This page follows one antibody Fv, a heavy and a light chain, against the ferredoxin subunit of a non-heme iron oxygenase from an unclassified Mesorhizobium. Residues are numbered straight along each chain as shown.

Target: MANEKWVEAVGITDVPVDDVVRWDHEGLSYAIYRLGGDEFFASSNICTHEHAYLSEGFLEHGVIECPRHSGRFDVRTGDPLGAPVCDAVKIFPVKVENGSVFVQVEG
Starting design: VH: EVQLVESGGGLVQPGGSLRLSCAASGFTYTFYIMHWVRQAPGKGLEWVASIRTASGITSYADSVKGRFTISADTSKNTAYLQMNSLRAEDTAVYYCARKDKPLPDDGGIRKEYWGQGTLVTVSS VL: DIQMTQSPSSLSASVGDRVTITCRASQSIDNYLAWYQQKPGKAPKLLIYSASYLQSGVPSRFSGSRSGTDFTLTISSLQPEDFATYYCQQRDSYPYTFGQGTKVEIK

Structure prediction before any mutation:
Amino acid sequence: MANEKWVEAVGITDVPVDDVVRWDHEGLSYAIYRLGGDEFFASSNICTHEHAYLSEGFLEHGVIECPRHSGRFDVRTGDPLGAPVCDAVKIFPVKVENGSVFVQVEG
Amino acid sequence: EVQLVESGGGLVQPGGSLRLSCAASGFTYTFYIMHWVRQAPGKGLEWVASIRTASGITSYADSVKGRFTISADTSKNTAYLQMNSLRAEDTAVYYCARKDKPLPDDGGIRKEYWGQGTLVTVSS
Amino acid sequence: DIQMTQSPSSLSASVGDRVTITCRASQSIDNYLAWYQQKPGKAPKLLIYSASYLQSGVPSRFSGSRSGTDFTLTISSLQPEDFATYYCQQRDSYPYTFGQGTKVEIK
């Protein structure tokens, strides 16, 4: 489809289990999450409430908490959870091939 | 230098109150998850309470619900455990523990920090 | 509450021995299990998180594994400094319960 682009982001071993890493690509910042041993997800790294990196937050049970405010987001859907009320964080499709995480970016 | 230091322990009678403090120094971030874990003399570890300082969400062990309150003052980089209606079975060393951002020279790996503990004795 | 049944309660072993300690959860906790080492008069030290991942600075002779609700801490070649009490902790759901502990004595 138009605007579909798969980019090799990080190796699967670059993402600690149950944690998140930052990946920058073409001037945008992404957060790449690993849930359990084998599930990977990606979102915009910028918290929708203010300029803070989600990759510096805390990931527990598939929920990322922004380090600068109480905003929490489901990493599978980007949906905000509870107060404060925030816009959803943009989610990007991922796939794992040949030991690397690929992210489908816009553009 | 990163440190967590508990204080406020001591001898108290049943039904009394104490407030424990966990003072943090050398940390870069004020948004974290703080835990209180206790250990009765000669016994194992027991999780007591947690607070997520960004959201203020708290959780408590059933044995302390309604009697203990965990809180944090991010401006002072300090967490607290207010303990009311103390019982003999609350006698323990109380540790605070914090999962936080790594220091810049640690390659970005998160670390878990523990204080040295403070003794609370509840006795007639 | 999730019960963590840890065994054995104590063991004696010689330097160089392979030591295993087990912990059984009363229900599924996925991989949300930590192993701690505690020496007398000291705070606990995290060894293993997410069932099988080594904390930074922990010697590679320590390893963790999972089979269903059974978790194992292994010390591949026991050293004199490994004399301590070991605890598992589930971090799947509150309350974050600990096992009863295993005291390892070196003979």

**The site**

What does the antibody face? Every structure and every effect on binding described here comes from computation; nothing has been measured at the bench.

The modelled site is rich in acid. D14, D18, D19, E56, E60 and E65 of the target lie among greasier residues such as P16, V17, F58 and P67, with H61 and R68 nearby. In the starting design, heavy R52 forms salt bridges with E60 and E65, and heavy R110 forms one with D19. Heavy F31 packs against P67 and R68, and heavy I33 against F58. On the light side, Y32 packs on D18 and H61, S50 hydrogen-bonds to D18, and the backbones of R91 and D92 hydrogen-bond to H61.

Each step tests one or more substitutions on the current lead, the best design so far. A substitution is kept only if the prediction improves.

**Step 1: light N31Y**

Any binding benefit from light N31Y? This substitution is in CDR-L1 of the starting design, where N31 makes only slight contact with the target's G36.

Result: Yes, a large predicted benefit, and N31Y joins the lead. Y31 now packs on D18 and G36, and its side chain hydrogen-bonds to D18 and to the backbone of G36. A likely reason is that tyrosine offers both a broad aromatic ring and a polar hydroxyl, where asparagine is smaller and reaches little.

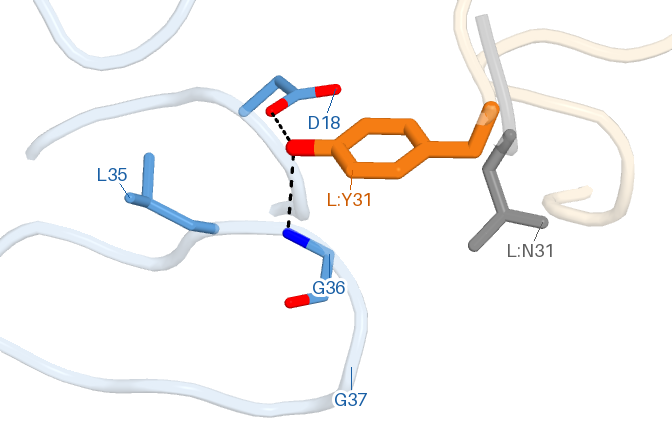
Light N31Y, with the old side chain in gray, the new one in orange and target residues D18, L35, G36 and G37 in blue. Only one of the repeated predictions is pictured each time, with dashes for its possible hydrogen bonds; a bond that most other predictions lack is treated as absent in the text.

**Step 2: heavy A54H**

Does heavy A54H strengthen the binding of the antibody to the target? A54, in CDR-H2, sits lightly against E65, C66, P67, H69 and S70.

Result: No, predicted binding stays about the same, so the lead is unchanged. H54 packs on E65 and P67 and hydrogen-bonds to E65, but neighbouring heavy S55 loses its own hydrogen bond to E65 and its packing on S70. The new contacts may simply be paid for by the lost ones.

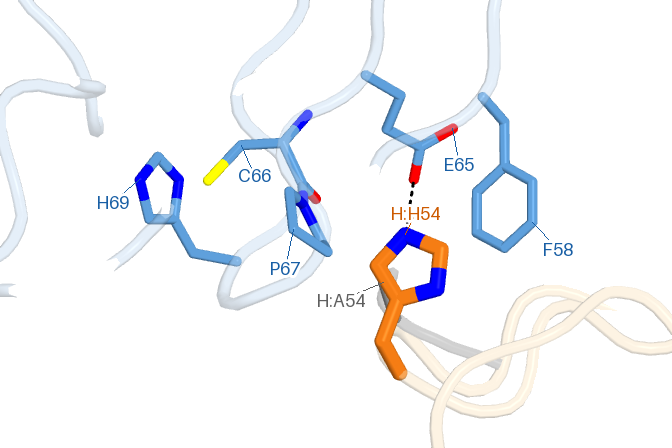
Heavy A54H beside target residues F58, E65, C66, P67 and H69.

**Step 3: heavy S55R**

Characterise the binding outcome of heavy S55R. In the current lead, S55 of CDR-H2 hydrogen-bonds to E65 through both backbone and side chain, and packs on S70.

Result: Predicted binding is essentially unchanged, and the lead stands. R55 packs on H69 and S70 but gives up the hydrogen bonds to E65. Elsewhere, heavy K99 picks up a salt bridge with D19. These gains and losses plausibly offset each other.

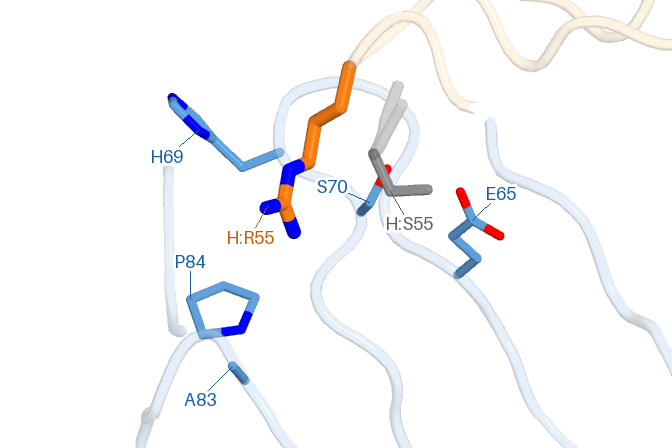
Heavy S55R beside target residues E65, H69, S70, A83 and P84.

**Step 4: light Y32K**

Would you expect light Y32K to destabilise the antibody–target complex? Y32, in CDR-L1, packs its ring on the target's H61.

Result: Yes, the complex is predicted to be strongly destabilised, and the substitution is dropped. K32 hardly meets H61, and the backbone hydrogen bond from light R91 to H61 disappears as well. Lysine has no aromatic ring to lay against the histidine, which probably accounts for part of the loss.

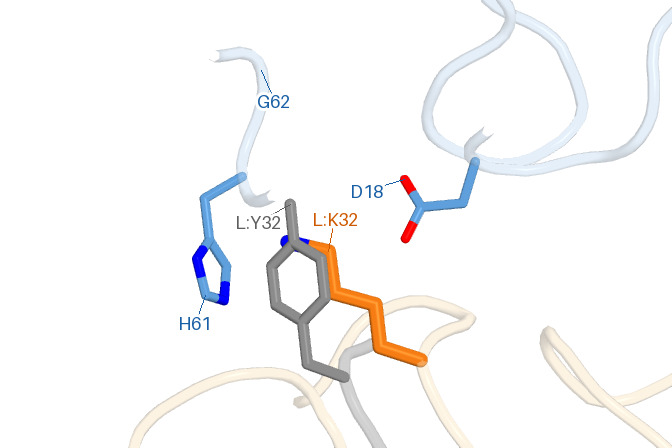
Light Y32K beside target residues D18, H61 and G62.

**Step 5: light Y31E**

Label the light Y31E variant as gain, loss, or neutral with respect to binding. Y31 is the tyrosine introduced in step 1, packed on D18 and G36 and hydrogen-bonded to both.

Result: Loss, and a large one by prediction; the lead keeps Y31. All of the tyrosine's contacts go, and E31 is left close to D18. Two negative charges near each other should repel, a likely cause of the drop.

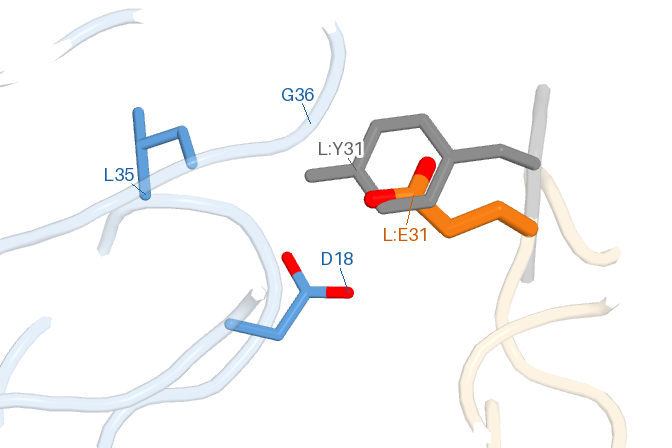
Light Y31E beside target residues D18, L35 and G36.

**Step 6: heavy Y29R and F31P**

What's the likely effect of making heavy Y29R and F31P together? Both are in CDR-H1. Y29 packs on E56, while F31 packs on P67 and R68.

Result: Likely a loss in binding, so neither is carried forward. R29 settles on no steady partner, and P31 only grazes F58 and P67. The salt bridge from heavy R110 to D19 is lost too. The shrunken aromatic surface may matter, but the pair was tested together, so the blame can't be divided.

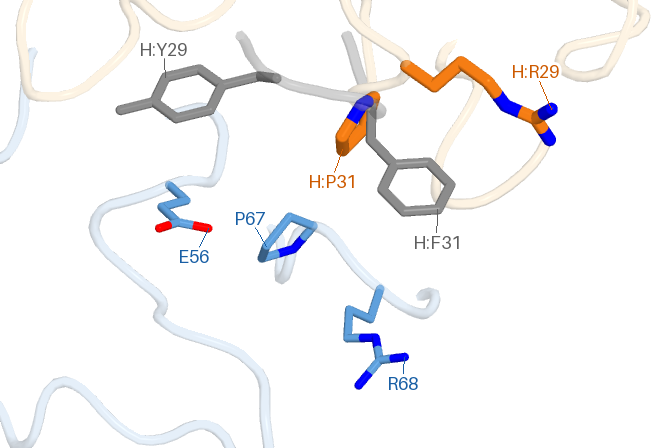
Heavy Y29R and F31P beside target residues E56, P67 and R68.

**Step 7: heavy F31L**

Any binding benefit from heavy F31L? The same CDR-H1 phenylalanine, packed on P67 and R68, is now replaced by leucine alone.

Result: None predicted, and no harm either; the lead remains as it was. L31 still packs on P67 but no longer on R68. Leucine is also greasy and fairly large, which probably lets it stand in for the ring.

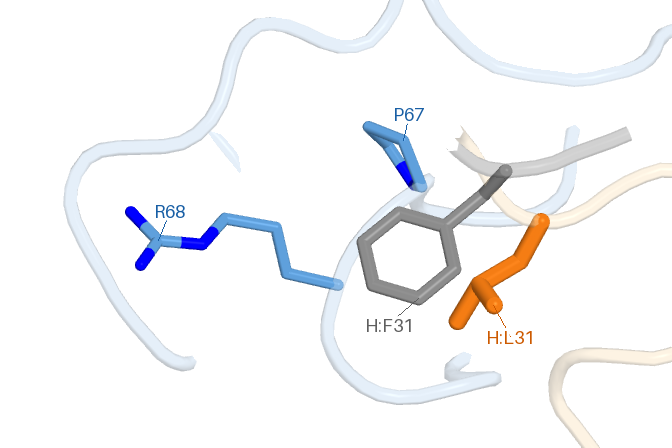
Heavy F31L beside target residues P67 and R68.

**Step 8: light Y96R**

Does light Y96R strengthen the binding of the antibody to the target? Y96, in CDR-L3, lies at the edge of E60 and H61 with little real contact.

Result: No, predicted binding stays about the same, and the lead does not change. R96 does form a salt bridge with E60, as opposite charges would suggest. Yet heavy S55 loses its hydrogen bond to E65 and its packing on S70, which may cancel the gain.

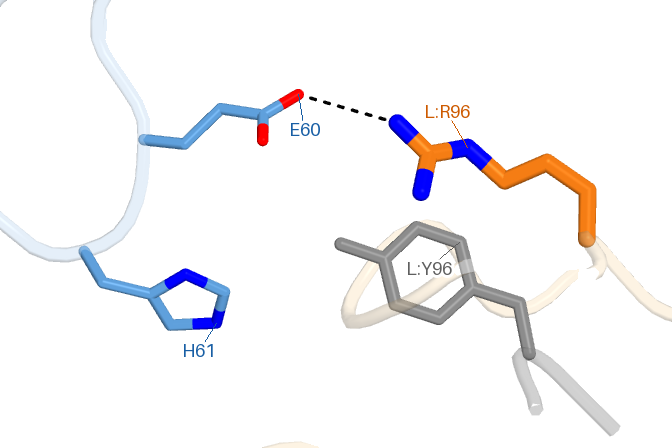
Light Y96R beside target residues E60 and H61.

**Step 9: heavy R52S with light Y96F**

Characterise the binding outcome of heavy R52S combined with light Y96F. R52, in CDR-H2, holds salt bridges with E60 and E65; light Y96 makes only slight contact with E60 and H61.

Result: Severely impaired binding, by prediction, and both substitutions are dropped. The model no longer places the antibody reliably on the target, so no new contacts can be read. Serine carries no charge to pair with the two glutamates, a plausible cause, though the joint test does not isolate it.

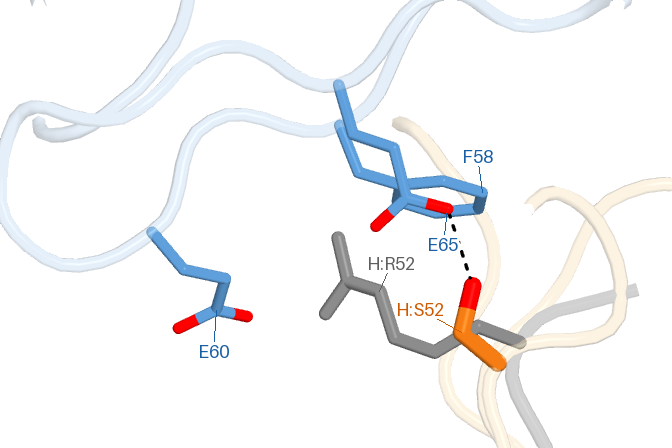
Heavy R52S beside target residues F58, E60 and E65.

**Step 10: heavy D106N**

Would you expect heavy D106N to destabilise the antibody–target complex? D106 is in CDR-H3 and has no steady contact with the target.

Result: No, the complex is predicted to be more stable, and D106N joins light N31Y in the lead. N106 touches nothing steadily either. Heavy K99 gains a salt bridge with D19, while heavy S55 loses its contacts with E65 and S70. The contacts don't clearly explain the gain; one possibility is that removing a negative charge suits an acidic target.

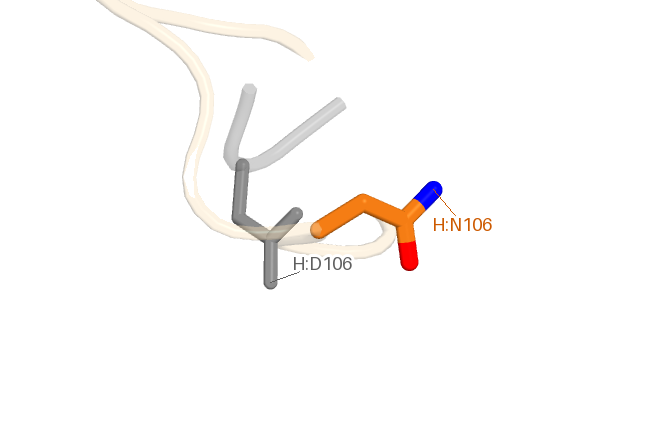
Heavy D106N, with no target residue close enough to be drawn.

**Step 11: heavy R110N and E112L**

Label the variant carrying heavy R110N and E112L as gain, loss, or neutral with respect to binding. Both are in CDR-H3. R110 has a salt bridge with D19 and a side-chain hydrogen bond to the backbone of G57; E112 has no steady target contact.

Result: Loss, by prediction, and the lead is kept. N110 only brushes D18 and D19, and L112 still touches nothing steadily. Heavy K99 also swaps its salt bridge from D19 to E60. The lost charge pairing at D19 may contribute, but the two substitutions are not separated here.

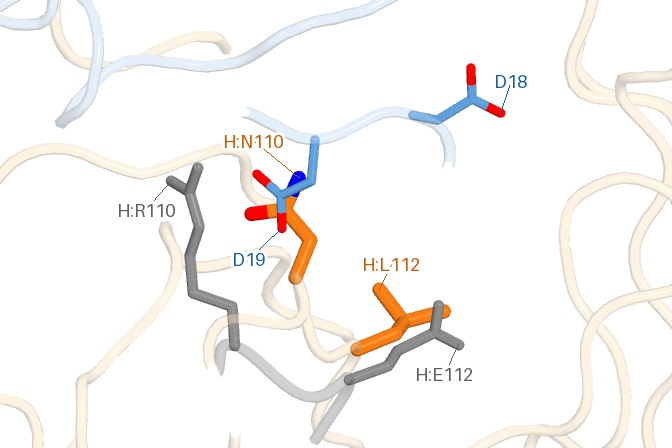
Heavy R110N and E112L beside target residues D18 and D19, with the old antibody laid onto the new pose.

**Step 12: heavy A54K and I109L**

What's the likely effect of heavy A54K together with I109L? A54 of CDR-H2 lies lightly against P67 and R68, and I109 of CDR-H3 packs on P16.

Result: Likely a loss in binding, so neither is kept. K54 packs on P67, and L109 holds the same packing on P16. Meanwhile heavy F31 loses R68 and heavy K99 loses its salt bridge with D19. Those losses fit the weaker prediction, but they can't be assigned to one substitution.

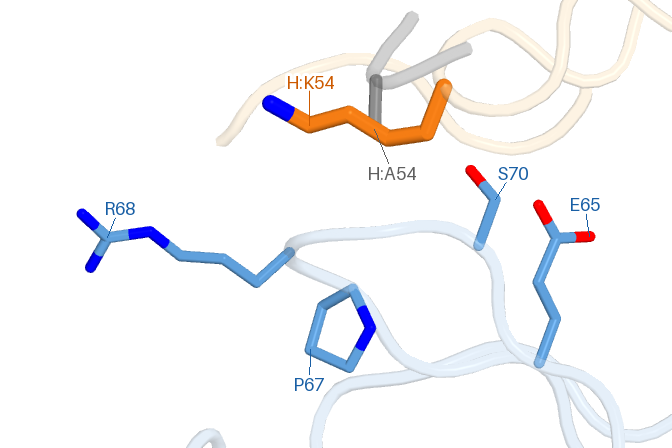
Heavy A54K beside target residues E65, P67, R68 and S70.

**Step 13: light S50Y**

Any binding benefit from light S50Y? S50, in CDR-L2, packs on V17 and hydrogen-bonds to D18.

Result: None; it's a predicted liability, and the lead keeps serine. Y50 packs on V17, D18 and G36, but light Y31 loses its hydrogen bonds to D18 and G36 and its packing on D18. The bulkier side chain probably competes with Y31 for the same patch.

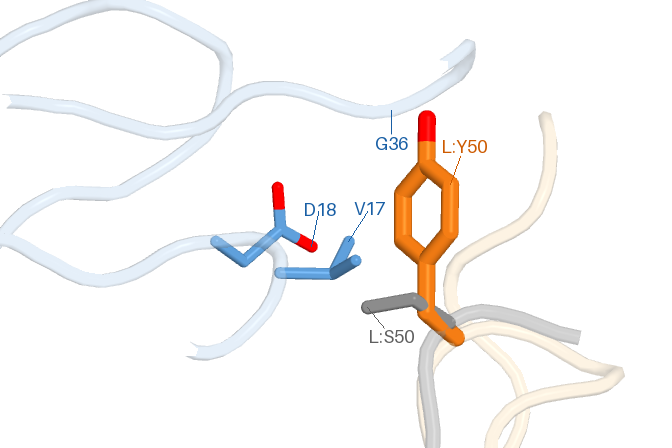
Light S50Y beside target residues V17, D18 and G36.

**Step 14: light Y49N**

Does light Y49N strengthen the binding of the antibody to the target? Y49 is a framework residue that packs on V17.

Result: No, predicted binding stays about the same, and the lead is unchanged. N49 makes only faint contact with V17 and D18. The packing lost here appears to contribute little to the whole.

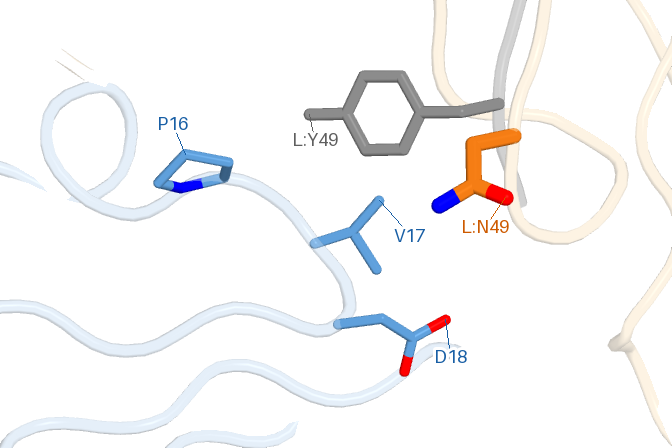
Light Y49N beside target residues P16, V17 and D18.

**Step 15: heavy I109L and R110N**

Characterise the binding outcome of heavy I109L combined with R110N. In the current lead, I109 packs on P16, and R110 has its salt bridge with D19 and its hydrogen bond to the backbone of G57.

Result: Improved binding, by prediction, and both substitutions enter the lead. L109 packs on P16 and D19. N110 packs on D19, its side chain hydrogen-bonds to the backbone of D18, and its own backbone hydrogen-bonds to D19. Heavy K99 now pairs with E60. Asparagine's small polar side chain may suit this spot, but the gain belongs to the pair.

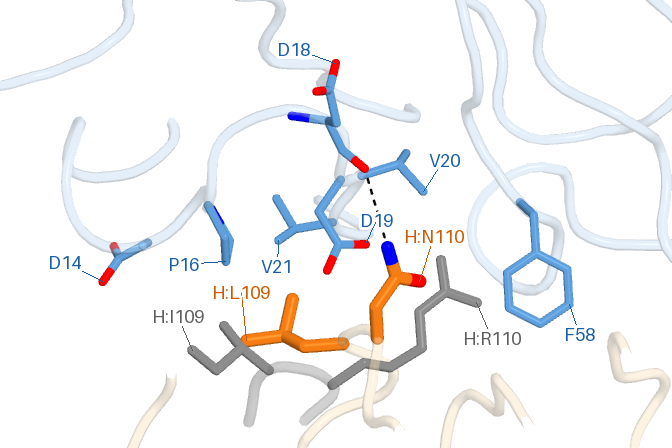
Heavy I109L and R110N beside target residues D14, P16, D18, D19, V20, V21 and F58.

**Step 16: heavy I33N**

Would you expect heavy I33N to destabilise the antibody–target complex? I33, in CDR-H1, packs on F58.

Result: Yes, strongly, according to the prediction, and isoleucine stays. N33 hydrogen-bonds to E60 but loses F58, and heavy N110 loses its hydrogen bonds to D18 and D19. A polar side chain is a poor match for the greasy ring of F58, which likely explains some of the drop.

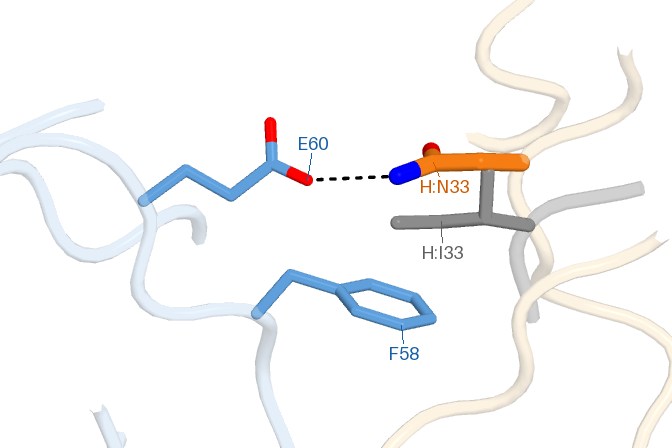
Heavy I33N beside target residues F58 and E60.

**The best design**

Which design finishes ahead? It is the lead from step 15, carrying light N31Y with heavy D106N, I109L and R110N. It is predicted to bind far better than the starting design.

Final design: VH: EVQLVESGGGLVQPGGSLRLSCAASGFTYTFYIMHWVRQAPGKGLEWVASIRTASGITSYADSVKGRFTISADTSKNTAYLQMNSLRAEDTAVYYCARKDKPLPDNGGLNKEYWGQGTLVTVSS VL: DIQMTQSPSSLSASVGDRVTITCRASQSIDYYLAWYQQKPGKAPKLLIYSASYLQSGVPSRFSGSRSGTDFTLTISSLQPEDFATYYCQQRDSYPYTFGQGTKVEIK

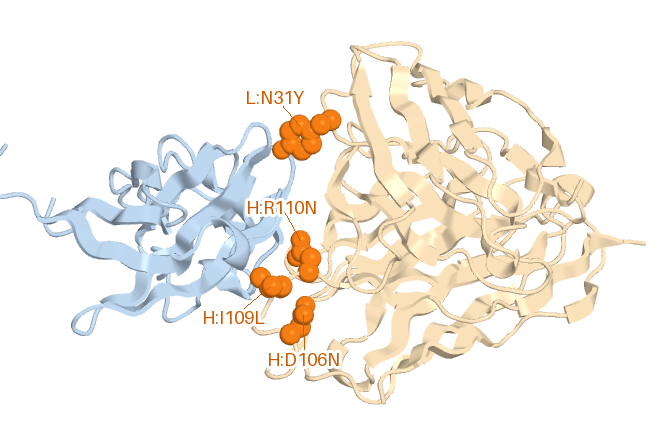
The whole final complex, target in pale blue and antibody in pale orange, with the side chains that differ from the start shown as orange spheres.

**What this target wants**

Which positions carry the interface? On the light chain, the predictions favor tyrosine at 31, against D18 and G36, and an aromatic ring at 32, against H61. Glutamate at 31 and lysine at 32 are both predicted to be very costly. Serine at 50 is favored over tyrosine, which disturbs Y31.

On the heavy chain, the predictions favor a greasy residue at 33 against F58. Position 31 accepts phenylalanine or leucine against P67; proline there was tried only alongside Y29R, in a losing pair. Arginine at 52, facing E60 and E65, looks worth keeping, though its only test also changed light Y96.

What about CDR-H3? Asparagine at 106 is favored over aspartate for reasons the contacts leave open. Leucine at 109 with asparagine at 110 is favored as a pair, yet each also appears in a losing combination, so neither is a safe choice regardless of its partners.

Where is there freedom? Heavy 55 and light 49 and 96 tolerate the single changes tried, as does heavy 54 with histidine. New contacts there bring no predicted gain, even a salt bridge to E60.

What should be avoided? The predictions disfavor negative charge beside D18, polar side chains against F58, and added bulk that pushes a working neighbour aside.